# Exploring a minibinder against a type I methionyl aminopeptidase

The target is a type I methionyl aminopeptidase from Rhodospirillales, or possibly one domain of it. The site combines a largely hydrophobic helical surface with a few charged side chains, a loop and the N-terminal tail.

Target sequence: MVDPNDQEVAAMRAAGDIAGQFIDAVDRTDMATWSPEDWRGFIEAICSAYVDALIEQQIAINIALSKVQGVPG

Starting binder, 86 residues: SKMMELVALIDETKNELLAEADRMLDNGEKVSDDDLIRMVVDASIEIHEFIKKHPMDPAKVFEAVVIGITNILRELLYLKEAKENQ

All structures and binding outcomes here are computed, not measured. The binder meets the target with helix 2 (including positions 33 to 52) and helix 3 (including 58 to 78). Each step alters the working design, the best so far. Changed residues always belong to the binder, and the residues they touch belong to the target.

## Step 1

Binder S44 hydrogen-bonds to target W39, K52 touches A32, and R74 forms a salt bridge with E8. What do S44H, K52R and R74E do?

Result: The set is predicted to impair binding and is dropped. R52 gains a hydrogen bond to the W34 backbone, but H44 loses one to W39, and E74 puts a negative charge beside E8. Repulsion probably contributes.

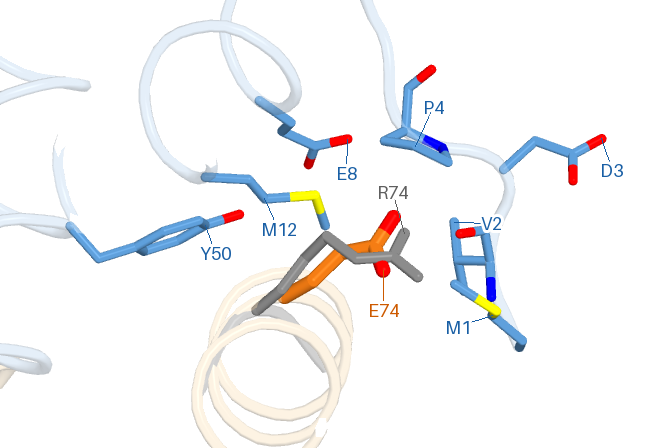
R74E near target V2, P4 and E8, with the old side chain gray, the new one orange and target residues blue. In every panel, a dashed line is a polar contact in that particular model; the description keeps to bonds found in a majority of the models.

## Step 2

Binder D33 grazes target V51, while L77 rests on Y50. How do D33I and L77I fare?

Result: Predicted binding stays about level, and neither change is kept. I33 settles against V51 and I77 still meets Y50, apparently adding little useful burial.

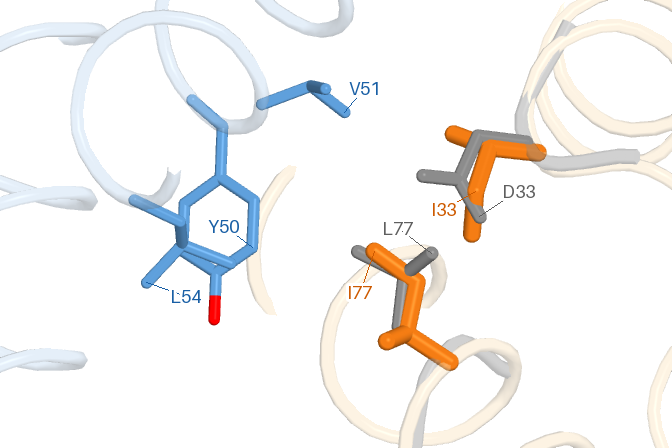
L77I and D33I beside target Y50, V51 and L54.

## Step 3

Binder H48 touches target W34 and W39 and hydrogen-bonds to the M31 backbone, while P58 meets D30. What follows from H48I and P58R?

Result: No clear shift in binding is predicted, so the working design stands. I48 touches M31 and W39 without the hydrogen bond, while R58 forms a salt bridge with D30. Gain and loss may cancel.

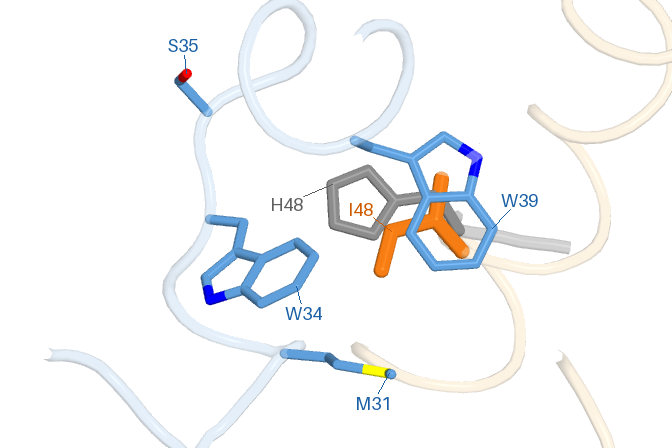
H48I among target M31, W34 and W39.

## Step 4

Binder I37 covers target C47 and V51, H48 meets M31, W34 and W39, and L73 lies on C47 and Y50. What about I37S, H48E and L73V?

Result: Binding is predicted to be much the same, and nothing carries forward. S37 keeps only C47, E48 only W39, and V73 both partners. New contacts elsewhere, including a hydrogen bond from binder K52 to the target's W34 backbone, may compensate.

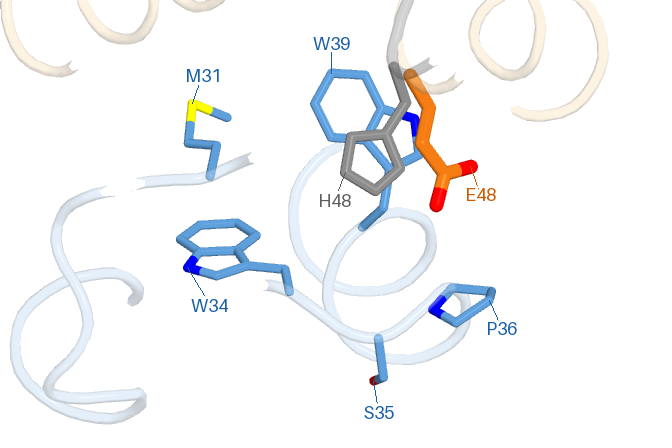
H48E near target M31, W34 and W39.

## Step 5

Binder V66 touches target A19 and F42, I67 has no steady partner, and L77 meets Y50. What happens with V66P, I67V and L77P?

Result: These changes are predicted to impair binding and are discarded. P66 trades F42 for I46, P77 leaves Y50, and V67 stays out of contact. Proline cannot donate a backbone hydrogen bond, so two of them probably unsettle helix 3.

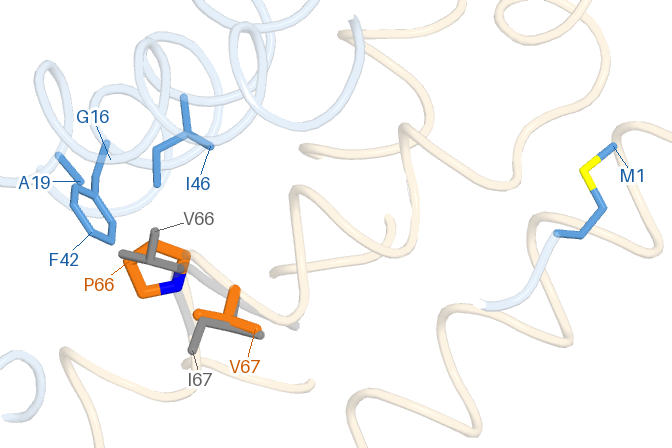
V66P and I67V with target A19, F42 and I46.

## Step 6

Binder H48 bonds to the target's M31 backbone, F62 sits among A19, I23, M31 and F42, and R74 pairs with E8. How do H48I, F62W and R74W compare?

Result: Impaired binding is predicted, so the working design stays. I48 retains only W39, and W62 loses F42. W74 hydrogen-bonds to E8 but leaves it without a positive partner, one plausible cost.

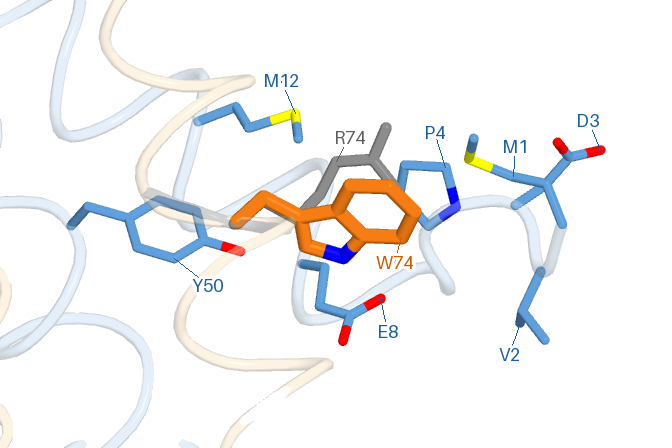
R74W beside target V2, E8 and Y50.

## Step 7

Binder V41 lies against target R40, I43 and E44, while Y78 makes no lasting contact. What comes of V41I and Y78R?

Result: The pair is predicted to improve binding, and both join the working design. I41 keeps the same neighbours. R78 touches V2, hydrogen-bonds to the D3 backbone and gives E8 a second salt bridge. These links offer a likely explanation, although this step does not separate the two changes.

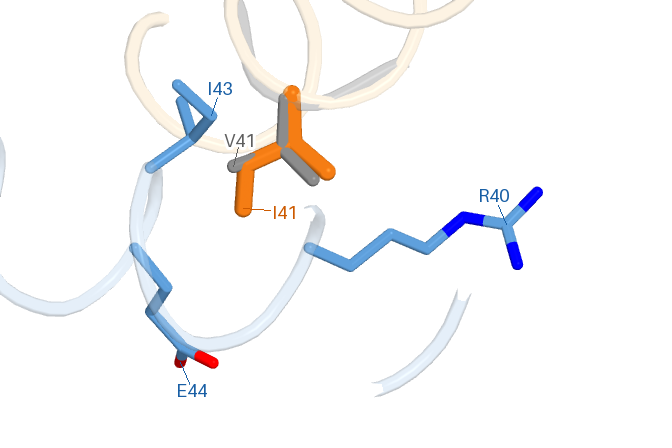
V41I against target R40, I43 and E44.

## Step 8

Binder I41 contacts target R40, I43 and E44, and R74 and R78 both pair with E8. What is the effect of I41M, R74V and R78D?

Result: Together they are predicted to impair binding and are set aside. M41 preserves its contacts, but V74 reaches only Y50 and D78 lies near E8. Exchanging both salt bridges for a like charge is the probable cause.

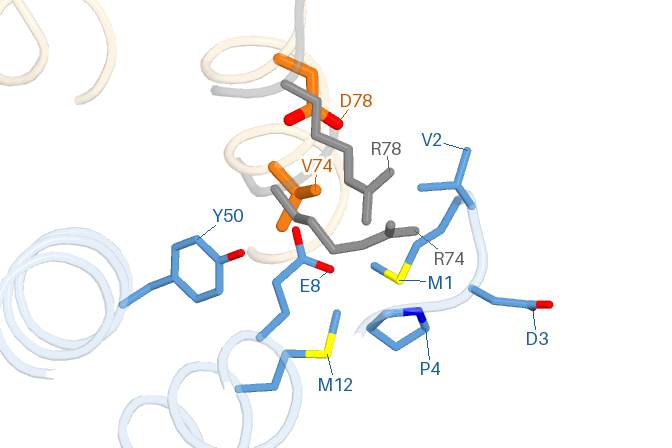
R74V and R78D near target D3, E8 and Y50.

## Step 9

Binder I41 spans target R40, I43 and E44, and F62 occupies the patch around I23 and F42. Do I41R and F62Y matter?

Result: Predicted binding hardly moves, and neither is adopted. R41 forms a salt bridge with E44 but loses I43, while Y62 adds a hydrogen bond to the G20 backbone. The new polar bonds may only repay the cost of shedding water.

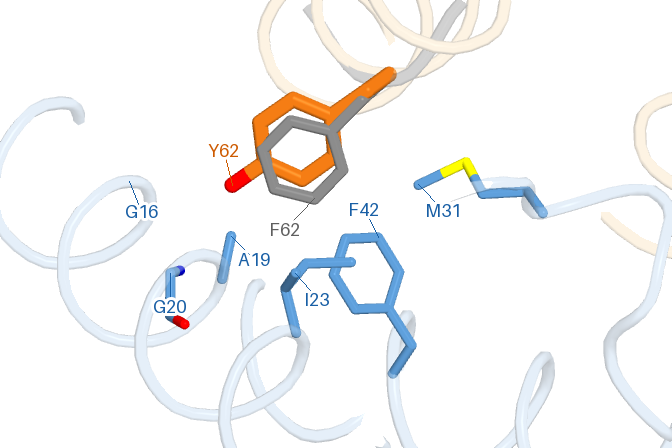
F62Y among target G20, I23, M31 and F42.

## Step 10

Binder I45 leans on target R40, and L73 on C47 and Y50. What do I45L and L73F bring?

Result: Binding is expected to stay similar, leaving the working design as it is. L45 still touches R40, and F73 extends to V51. Both positions seem to accept more than one hydrophobic shape.

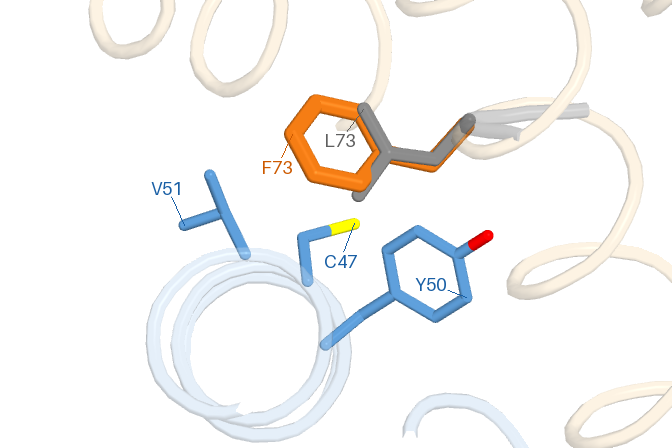
L73F against target C47, Y50 and V51.

## Step 11

Binder I41 meets target R40, I43 and E44, K52 touches A32, and R74 pairs with E8. Where do I41L, K52S and R74D lead?

Result: The combination is predicted to impair binding and is not kept. L41 loses E44, and S52 scarcely reaches A32. D74 hydrogen-bonds to Y50 but sits near E8, again suggesting repulsion between acids.

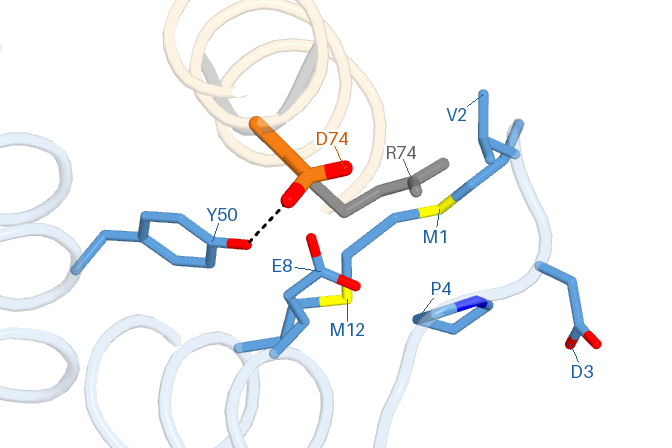
R74D beside target E8, M12 and Y50.

## Step 12

Binder R74 and R78 share target E8, while L77 rests on Y50. How does the design respond to R74K, L77F and R78A?

Result: A large impairment of binding is predicted, and the changes are dropped. K74 keeps a hydrogen bond to the V2 backbone, but neither it nor A78 forms a salt bridge with E8. The spread of F77 onto V51 and L54 apparently cannot make up for that.

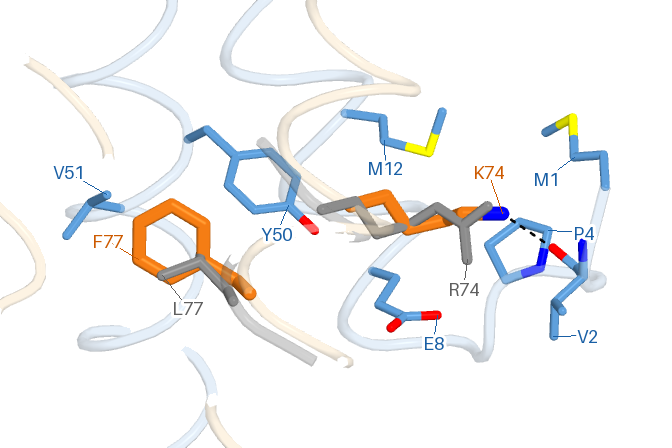
R74K and L77F with target V2, E8, Y50 and V51.

## Step 13

Binder I41 touches target R40, I43 and E44, and R74 bonds to E8 and the V2 backbone. What about I41V and R74L?

Result: Predicted binding is roughly unchanged, so the working design keeps I41 and R74. V41 holds the same partners, while L74 lies against E8 and Y50 without either polar bond. Binder R78 still pairs with E8, which may explain the tolerance.

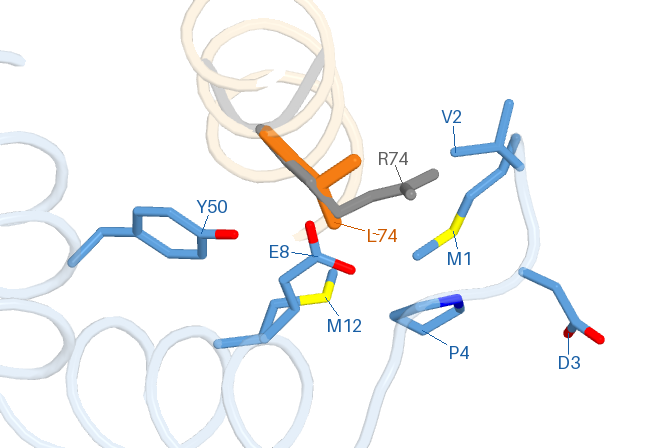
R74L near target V2, E8 and Y50.

## Step 14

Binder R74 and R78 engage the target's tail and E8, whereas E75 has no regular contact. What do R74Y, E75I and R78Y do?

Result: They are predicted to impair binding severely and are discarded. Y74 touches P4, E8 and M12, Y78 only brushes V2, and I75 remains unengaged. Losing both salt bridges and the hydrogen bonds to the tail is the likely reason.

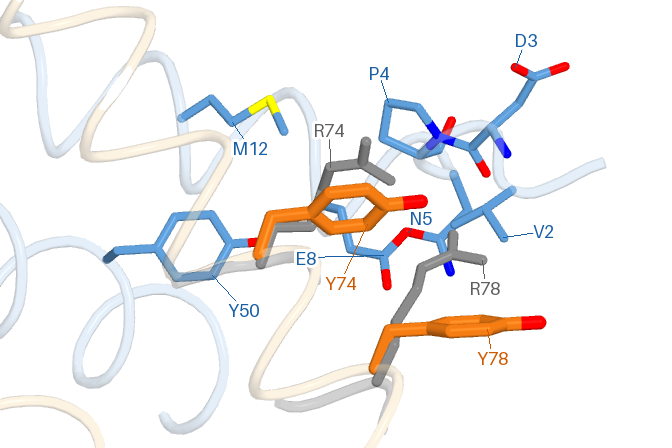
R74Y and R78Y around target V2, P4, E8 and M12.

## Step 15

Binder I41 rests on target R40, I43 and E44, P58 touches D30, and R78 bonds to D3 and E8. How do I41T, P58K and R78S fare?

Result: The prediction is impaired binding, and none is retained. T41 and K58 keep their neighbours, while S78 hardly reaches E8. The missing arginine is the main suspect, though it is not tested alone.

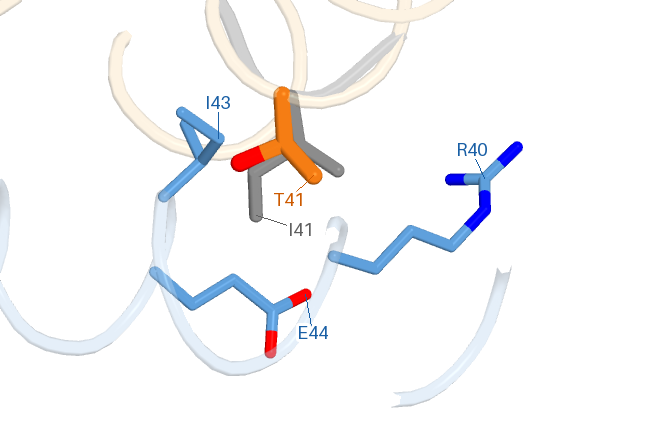
I41T beside target R40, I43 and E44.

## Step 16

Binder I45 touches target R40, H48 meets M31, W34 and W39, and F62 contacts A19, I23, M31 and F42. What happens with I45D, H48F and F62A?

Result: Binding is predicted to improve, and all three enter the working design. D45 forms a salt bridge with R40. F48 gives up the M31 hydrogen bond but lies along W34, S35, P36 and W39, while A62 touches only M31. Charge pairing and aromatic packing plausibly outweigh the losses and the proximity of binder R38 to target R40, but no single change can be credited.

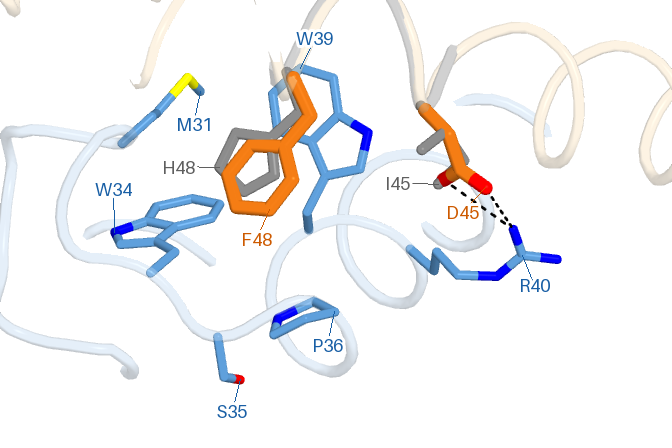
H48F and I45D with target W34, P36, W39 and R40.

## Step 17

Binder S44 hydrogen-bonds to target W39, L73 covers C47 and Y50, and L77 also meets Y50. What follows from S44K, L73I and L77Y?

Result: This set is predicted to impair binding and is left out. I73 adds V51, and Y77 shifts from Y50 to V51 and L54. K44 loses the W39 hydrogen bonds and lies against target R40, whose salt bridges to binder D42 and D45 disappear. The long, positive lysine may displace that arginine.

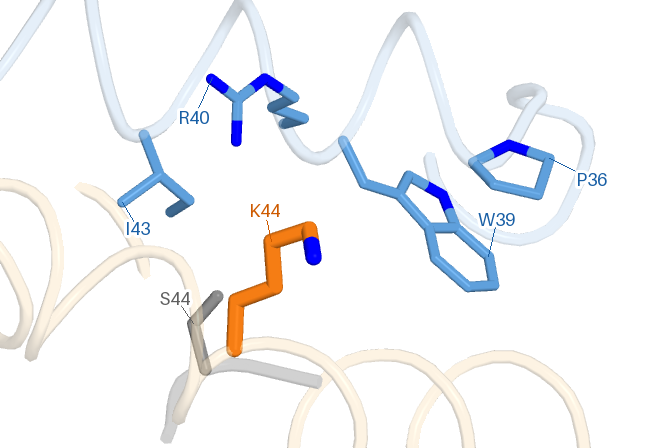
S44K among target W39, R40 and I43.

## Step 18

Binder T70 lightly contacts target M12, A15 and Y50, and L77 rests on Y50. What is the effect of T70Y and L77M?

Result: The pair is predicted to impair binding greatly and is not adopted. Y70 presses against M12, A15, G16 and I46, hydrogen-bonding to the A15 and G16 backbone, while M77 adds V51 and L54. Binder R74 loses its E8 salt bridge, but step 13 tolerates that loss, so the contacts do not fully explain the drop. Crowding by tyrosine is one possibility.

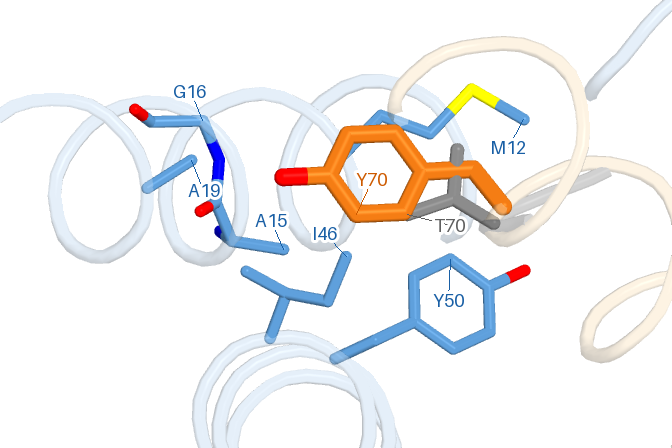
T70Y beside target M12, A15, G16 and I46.

## What does this target want from a binder?

The best design comes from step 16 and carries V41I, I45D, H48F, F62A and Y78R. It is predicted to bind far better than the start, with a confidently modelled interface.

Final sequence: SKMMELVALIDETKNELLAEADRMLDNGEKVSDDDLIRMVIDASDEIFEFIKKHPMDPAKVAEAVVIGITNILRELLRLKEAKENQ

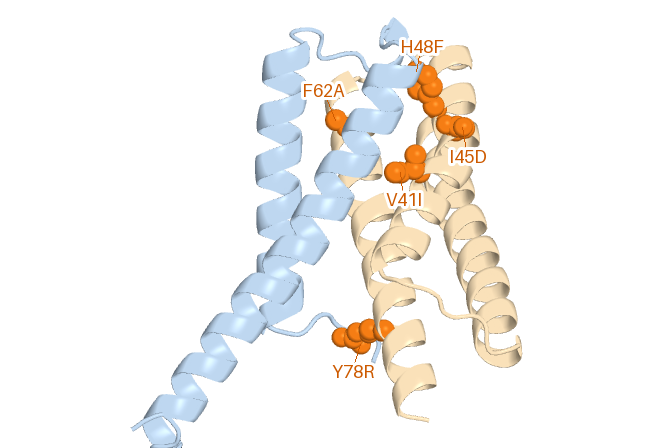
The final complex, with the target pale blue, the binder pale orange and side chains that differ from the start as orange spheres.

The predictions favor a hydrophobic centre flanked by complementary charges. Binder I47, F48, I51 and V65 surround target W39, while I37, V40, I41, V66, I69, L73 and L77 cover the same target helix onward to V51. Positions 37, 41, 48 and 73 tolerate some variety, and 62 does not need a large ring.

At one end, the predictions favor arginine at binder 78, facing target E8 and the tail. Binder R74 shares that role, though leucine appears acceptable there while R78 remains. At the other end, they favor the combination of acidic binder D42 and D45 facing target R40, aromatic F48 along the loop, and a small, hydrogen-bonding serine at 44.

Judging from changes made in groups, the predictions argue against losing binder R78, acids at 74 or 78, prolines within helix 3, and bulky side chains at 44 or 70. Extra contacts alone do not ensure better predicted binding.